User: I have an antibody Fv, a VH and VL pair, aimed at YdcI, a bacterial transcriptional regulator of the LysR family. I number each chain sequentially from its first residue. The sequences are:
Target, YdcI: MEKNGLFSQRIRLRHLHTFVAVAQQGTLGRAAETLNLSQPALSKTLNELEQLTGTRLFERGRLGAQLTLVGEQFLTHAVKVLDALNSAARR
Starting design: VH: EVQLLESGGGLVQPGGSLRLSCAVSGIDFGISKMNWVRQAPGKGLEWIGIIYLFGEAYYATWAKGRFTISRDNSKNTVYLQMNSLRAEDTAVYYCARESGFTKGAKTLDLWGQGTLVTVSS VL: DIQMTQSPSSVSASVGDRVTITCQSSPSIDSGYLSWYQQKPGKAPKLLIYEGSSLQSGVPSRFSGSGSGTDFTLTISSLQPEDFATYYCGGKDSPNGPWTFGGGTKVEIK
How does it sit on the target?

Reply: One caution applies throughout: the structures are computed models, and each verdict on binding comes from those models and how their interfaces score, not from an experiment.

In the model, VH covers a largely helical surface. In CDR-H1, D28 hydrogen-bonds to target T76 and I31 packs against target E72, L75 and V79. In CDR-H2, Y52 and L53 lie on target Q24, where L53 also forms a hydrogen bond through its backbone, while F54 rests among target V20, V79, L82 and D83. In CDR-H3, F101 packs on target A23, L67 and L75 and pairs backbone to backbone with L67, and T102 meets target E72. VL holds the loop side: D30 forms a salt bridge with target R62, Y33 packs on target L63, and N96 hydrogen-bonds to target Q25. This is the first baseline.

User: Take a design with VH I31L, L53F, F54Y and G100T. If these substitutions were adopted, would they be worth keeping for binding?

Reply: No, binding is predicted to decline, so the baseline stays. The model finds no placement it trusts, so the new contacts can't be read. Three of the four positions touch the target beforehand; G100 has no steady contact. One possible factor is F54Y, which brings a polar hydroxyl to a spot lined by target V20, V79 and L82, but the four changes can't be separated.

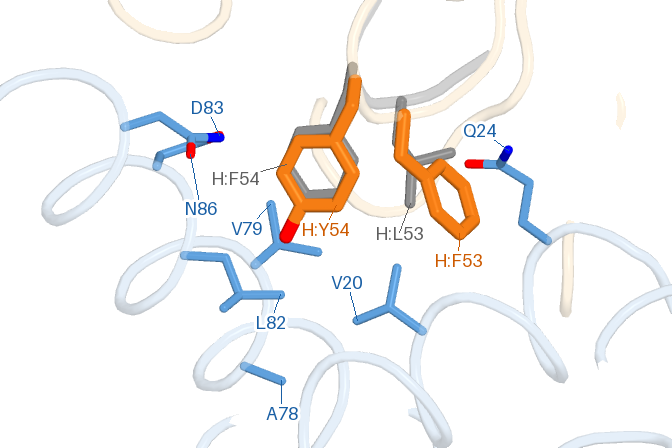
VH L53F and F54Y near target Q24, V20, V79 and L82, with the old side chains in gray, the new ones in orange and the target's residues in blue. In every panel, a dashed line is a polar contact in that particular model; the discussion ignores those that don't recur across predictions.

User: How would VH L53I and G104S, together with VL D30A and N96G, change the binder's engagement with the target?

Reply: They weaken it, by prediction, and the baseline is unchanged. Again there is no reliable pose to inspect. What is at stake is clear from the baseline: L53 on target Q24, the D30 salt bridge to target R62, and N96's hydrogen bonds to target Q25. G104 only grazes target Q66. Glycine has no side chain to replace asparagine's polar group, which may be part of the loss.

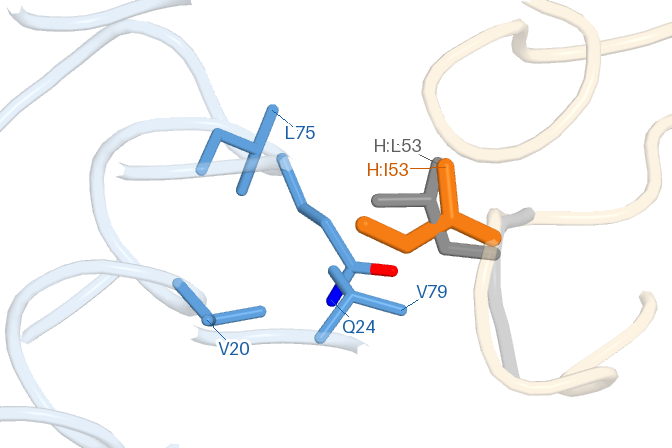
VH L53I beside target V20, Q24, L75 and V79.

User: Now VH G104I with VL D30Y, E51I and N96S. Is it correct to say that this variant outperforms the baseline in binding the target?

Reply: Incorrect; it is predicted to underperform, and the baseline holds. The model is too unsure of this complex to show what the new residues do. Before the change, D30 pairs with target R62 and N96 bonds to target Q25, while E51 and G104 make only slight contact with target L63 and Q66. Tyrosine is far bulkier than aspartate and lacks its negative charge, so D30Y plausibly suits the place beside R62 poorly.

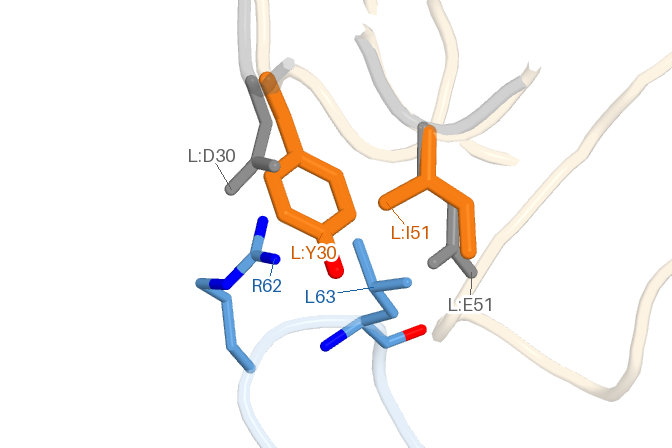
VL D30Y and E51I near target R62 and L63, with the variant laid onto the earlier design's pose.

User: I need a binder at least as good as the baseline. Does the design with VH T102N and K106P, both in CDR-H3, clear that bar?

Reply: No, it is expected to fall short, so neither substitution is carried forward. T102 packs on target E72 in the baseline, whereas K106 has no steady contact. The variant's own interface can't be resolved with confidence. Asparagine is larger than threonine and may fit less well beside E72, though K106P could equally be responsible.

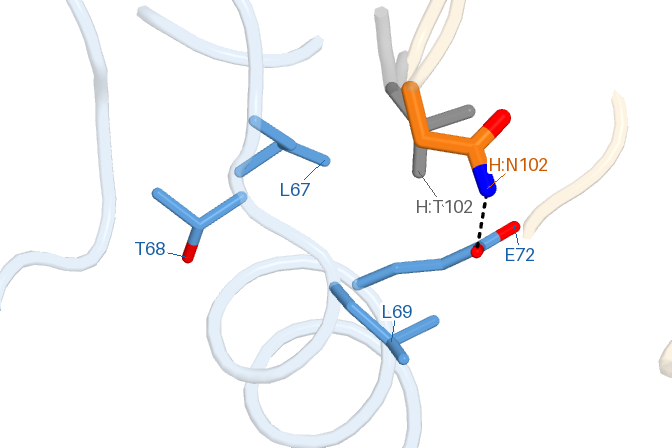
VH T102N near target L67, T68, L69 and E72.

User: Do VH Y52D, L53F and F101M, plus VL Y33Q, make this binder stickier to the target?

Reply: No, less sticky, according to the prediction; the baseline stays. All four positions are in contact beforehand: Y52 and L53 with target Q24, F101 with target A23, L67 and L75, and Y33 with target L63. No dependable pose shows what replaces those contacts. Y52D and Y33Q both trade a broad aromatic ring for a smaller polar chain, which may cost packing.

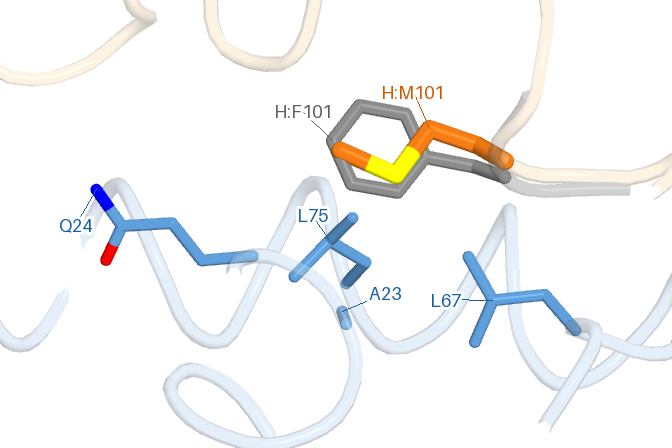
VH F101M beside target A23, Q24, L67 and L75.

User: Consider VH K33L, G100R, F101I and T102S. If they were adopted, would they be worth keeping for binding?

Reply: Yes, binding is predicted to improve, and all four enter the baseline. The contacts are mixed. R100 gains a hydrogen bond to the backbone of target A23, where G100 had no steady contact. Yet I101 and S102 lose the packing that F101 and T102 had, L33 still only brushes target Q24, and D28's bond to target T76 disappears. Arginine's long, polar side chain may help compensate, but the gain belongs to the set.

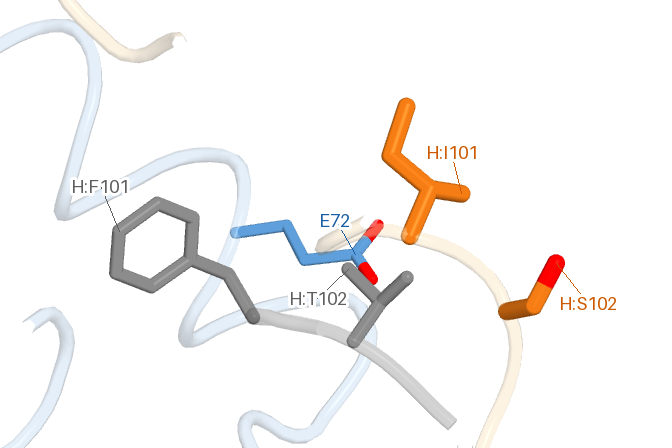
VH F101I and T102S near target E72, with the old binder laid onto the new pose.

User: How would VH L33K and K106L change the new baseline's engagement with the target?

Reply: They weaken it in the prediction, so L33 and K106 remain. The contacts don't explain why. K33 gains a hydrogen bond to the backbone of target Q24, F54 regains packing on target D83, and position 106 has no steady contact either way. An added hydrogen bond evidently doesn't guarantee a better predicted interface.

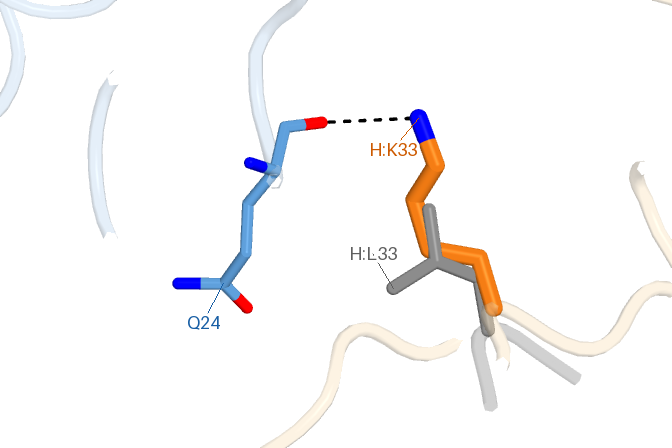
VH L33K beside target Q24.

User: Is it correct to say that the variant with VH L53P and G104H outperforms the baseline in binding the target?

Reply: Incorrect; it is predicted to do far worse, and the baseline stands. L53 packs on target Q24 and bonds to it through its backbone, while G104 lightly touches target L63 and Q66. The variant gives no trustworthy pose. Proline is rigid and smaller than leucine, so it may disrupt a position where both backbone and side chain are engaged. G104H also adds bulk, and its share is unknown.

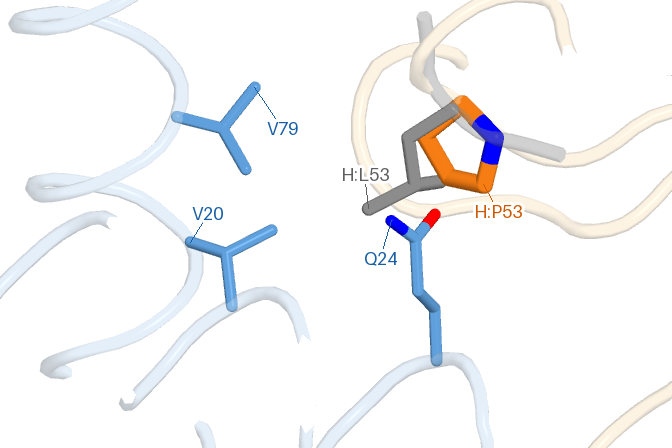
VH L53P near target V20, Q24 and V79, with the variant laid onto the earlier design's pose.

User: I need a binder at least as good as the baseline. Does the design with VL D30Y and N96W clear that bar?

Reply: No, it falls far short by prediction; D30 and N96 stay. In the baseline, D30 forms its salt bridge with target R62 and packs on L63, while N96 hydrogen-bonds to target Q25 and packs on R30. Where the new residues settle is unclear. Both substitutions put a large aromatic where a smaller polar or charged side chain was working, a likely reason for the drop.

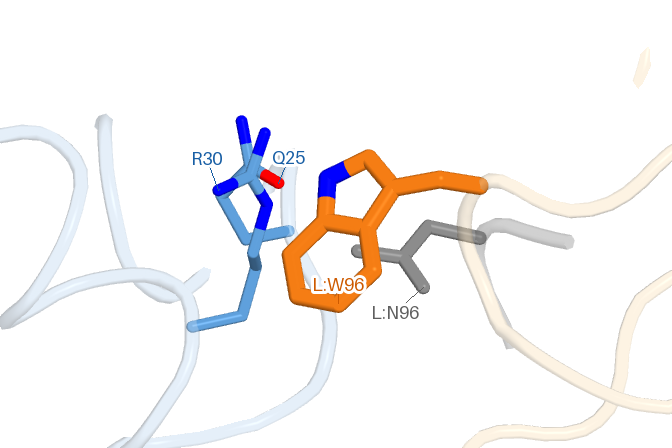
VL N96W near target Q25 and R30, with the variant laid onto the earlier design's pose.

User: Do VH G30S and VL S54N make this binder stickier to the target?

Reply: Yes, stickier in the prediction, and both join the baseline. Neither explains the gain directly: S30 touches target V79 as faintly as G30 did, and VL position 54 has no steady contact before or after. The new contacts come from unchanged VH residues: D28 bonds to target T76 again, I31 packs on target E72, and R100 pairs backbone to backbone with target L67.

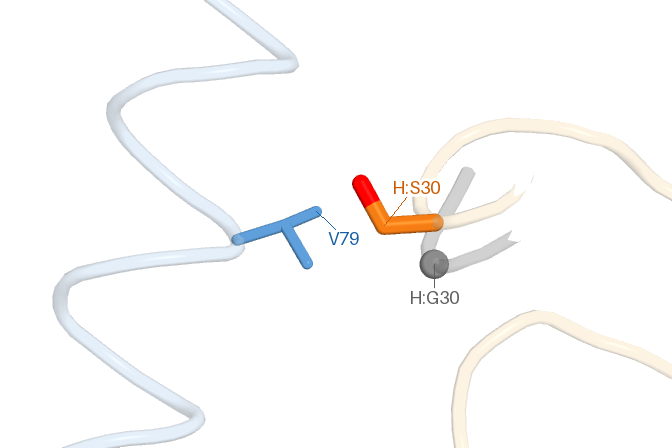
VH G30S beside target V79.

User: If VH I31V, F54L and K106N were adopted along with VL D30G, would they be worth keeping for binding?

Reply: Yes, binding is predicted to improve, so all four are carried forward. The binder shifts on the target. V31 packs on target L75 and T76, L54 keeps F54's contacts with target V20, V79 and L82, and N106 touches only target L63. G30 gives up the salt bridge to target R62, but L53 and I101 gain packing elsewhere. Leucine, like phenylalanine, is nonpolar, which probably lets it serve at position 54.

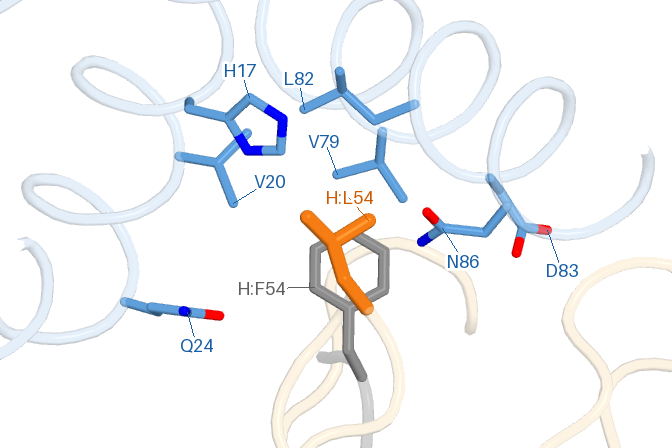
VH F54L among target V20, V79 and L82, with H17, Q24, D83 and N86 nearby.

User: How would VH D28M, Y52K and R100S, with VL N96I, change the binder's engagement with the target?

Reply: They weaken it greatly, by prediction, and the baseline keeps its residues. M28 packs on target T76 but loses D28's hydrogen bond. S100 loses R100's bond to the backbone of target Q24, and I96 loses N96's bond to target Q25. K52 still packs on target Q24. Losing three polar contacts together probably matters, though their separate shares are unknown.

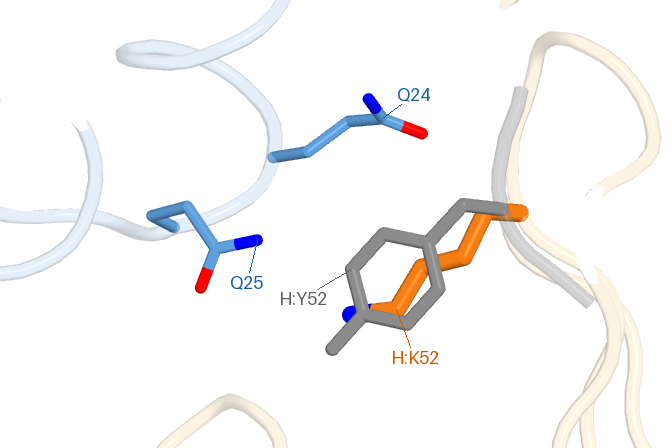
VH Y52K near target Q24 and Q25.

User: Is it correct to say that the variant with VH L53I, R100I, G104W and N106L outperforms the baseline?

Reply: Incorrect; it is predicted to underperform by a wide margin, so nothing changes in the baseline. There, L53 packs on target Q24, L75 and V79 and keeps its backbone bond to Q24, and R100 bonds to the backbone of Q24. G104 and N106 graze target L63. The variant's pose is too uncertain to compare. Isoleucine can't replace arginine's polar contact, which may contribute.

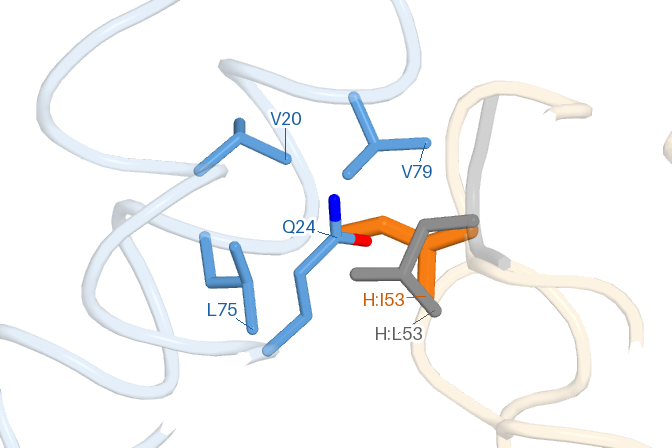
VH L53I near target V20, Q24, L75 and V79, with the variant laid onto the earlier design's pose.

User: I need a binder at least as good as the baseline. Does the design with only VH L53I and N106L clear that bar?

Reply: No, it is predicted to fall far short, and L53 and N106 stay. This time the contacts are readable. I53 keeps the backbone bond to target Q24 and packs on V20, but loses L53's packing on Q24, L75 and V79. L106 gains packing on target L63, and N73 gains a hydrogen bond to target D83. The lost packing around L53 may outweigh those gains; the pair doesn't isolate it.

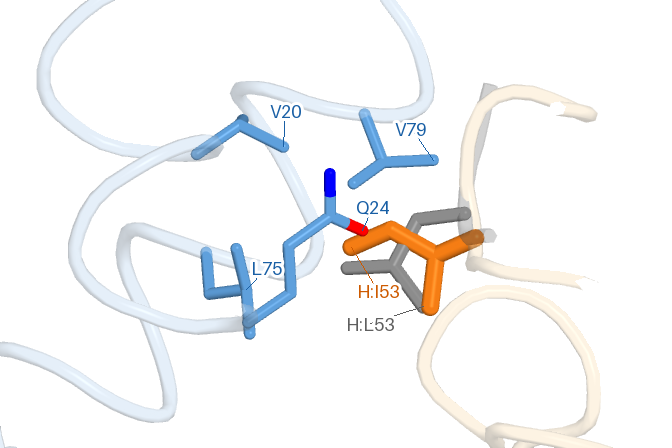
VH L53I beside target V20, Q24, L75 and V79.

User: Do VH L54F and VL G30D make this binder stickier to the target?

Reply: Yes, stickier by prediction, and both enter the baseline. F54 packs on the same target residues as L54: V20, V79 and L82. D30 restores the salt bridge to target R62 and packs on L63, where G30 had no steady contact. The pose shifts too: R100 packs on target A23 and pairs with L67 through its backbone, while L53 gives up L75 and V79. The restored charge pairing is a plausible contributor, not a proven one.

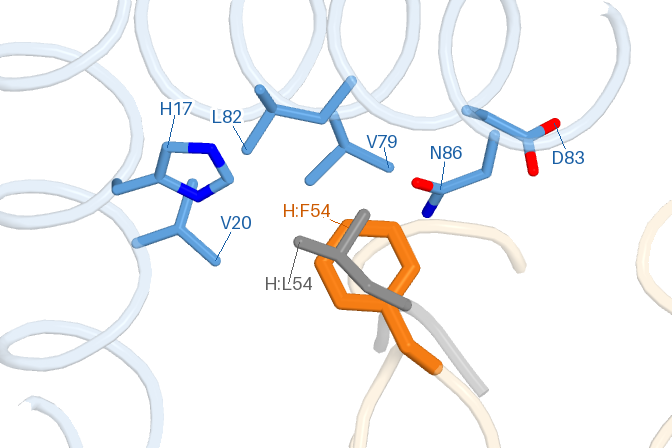
VH L54F among target V20, V79 and L82, with H17, D83 and N86 nearby.

User: Which design ranks best overall, and what does it look like?

Reply: That most recent baseline does, and it is predicted to be far better than the starting design.
Best design: VH: EVQLLESGGGLVQPGGSLRLSCAVSGIDFSVSLMNWVRQAPGKGLEWIGIIYLFGEAYYATWAKGRFTISRDNSKNTVYLQMNSLRAEDTAVYYCARESRISKGANTLDLWGQGTLVTVSS VL: DIQMTQSPSSVSASVGDRVTITCQSSPSIDSGYLSWYQQKPGKAPKLLIYEGSNLQSGVPSRFSGSGSGTDFTLTISSLQPEDFATYYCGGKDSPNGPWTFGGGTKVEIK
Relative to the start it carries VH G30S, I31V, K33L, G100R, F101I, T102S and K106N, plus VL S54N. VH F54 and VL D30 are back to their original residues.

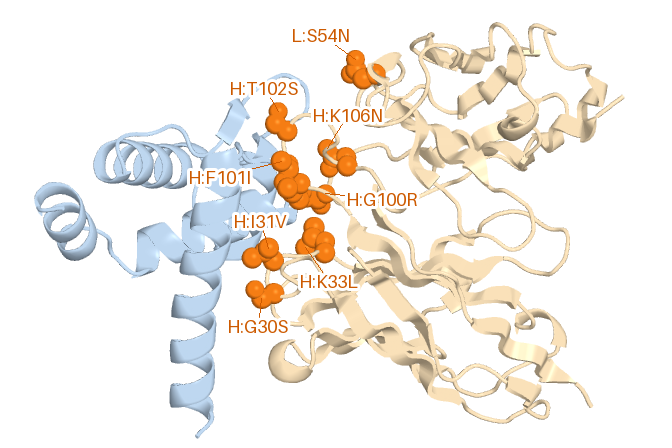
The whole final complex, with the target in pale blue, the binder in pale orange and the side chains that differ from the start as orange spheres.

User: So what does this target want from a binder?

Reply: The predictions favor a nonpolar VH face joined to polar, charge-matched contacts. At VH 54, phenylalanine or leucine suits target V20, V79 and L82; tyrosine appears only in a losing design. At VH 31, valine or isoleucine serves beside target L75. Keep L53 on target Q24, since isoleucine, phenylalanine and proline all appear only in losing designs.

For polar contacts, favor R100 near target A23, Q24 and L67, and D28 beside target T76. VL D30 suits target R62, but its loss is tolerated in one improved design, so it looks helpful rather than essential. VL N96 is worth keeping near target Q25 and R30: glycine, serine, tryptophan and isoleucine all accompany losses. Aromatic Y52 in VH and Y33 in VL also merit keeping.

Be wary of filling VH G104, where every replacement tried sits in a losing design, and of placing a bulky aromatic at VL 30 or 96. Substitutions were always tested in groups, so these are preferences to test singly, not settled rules.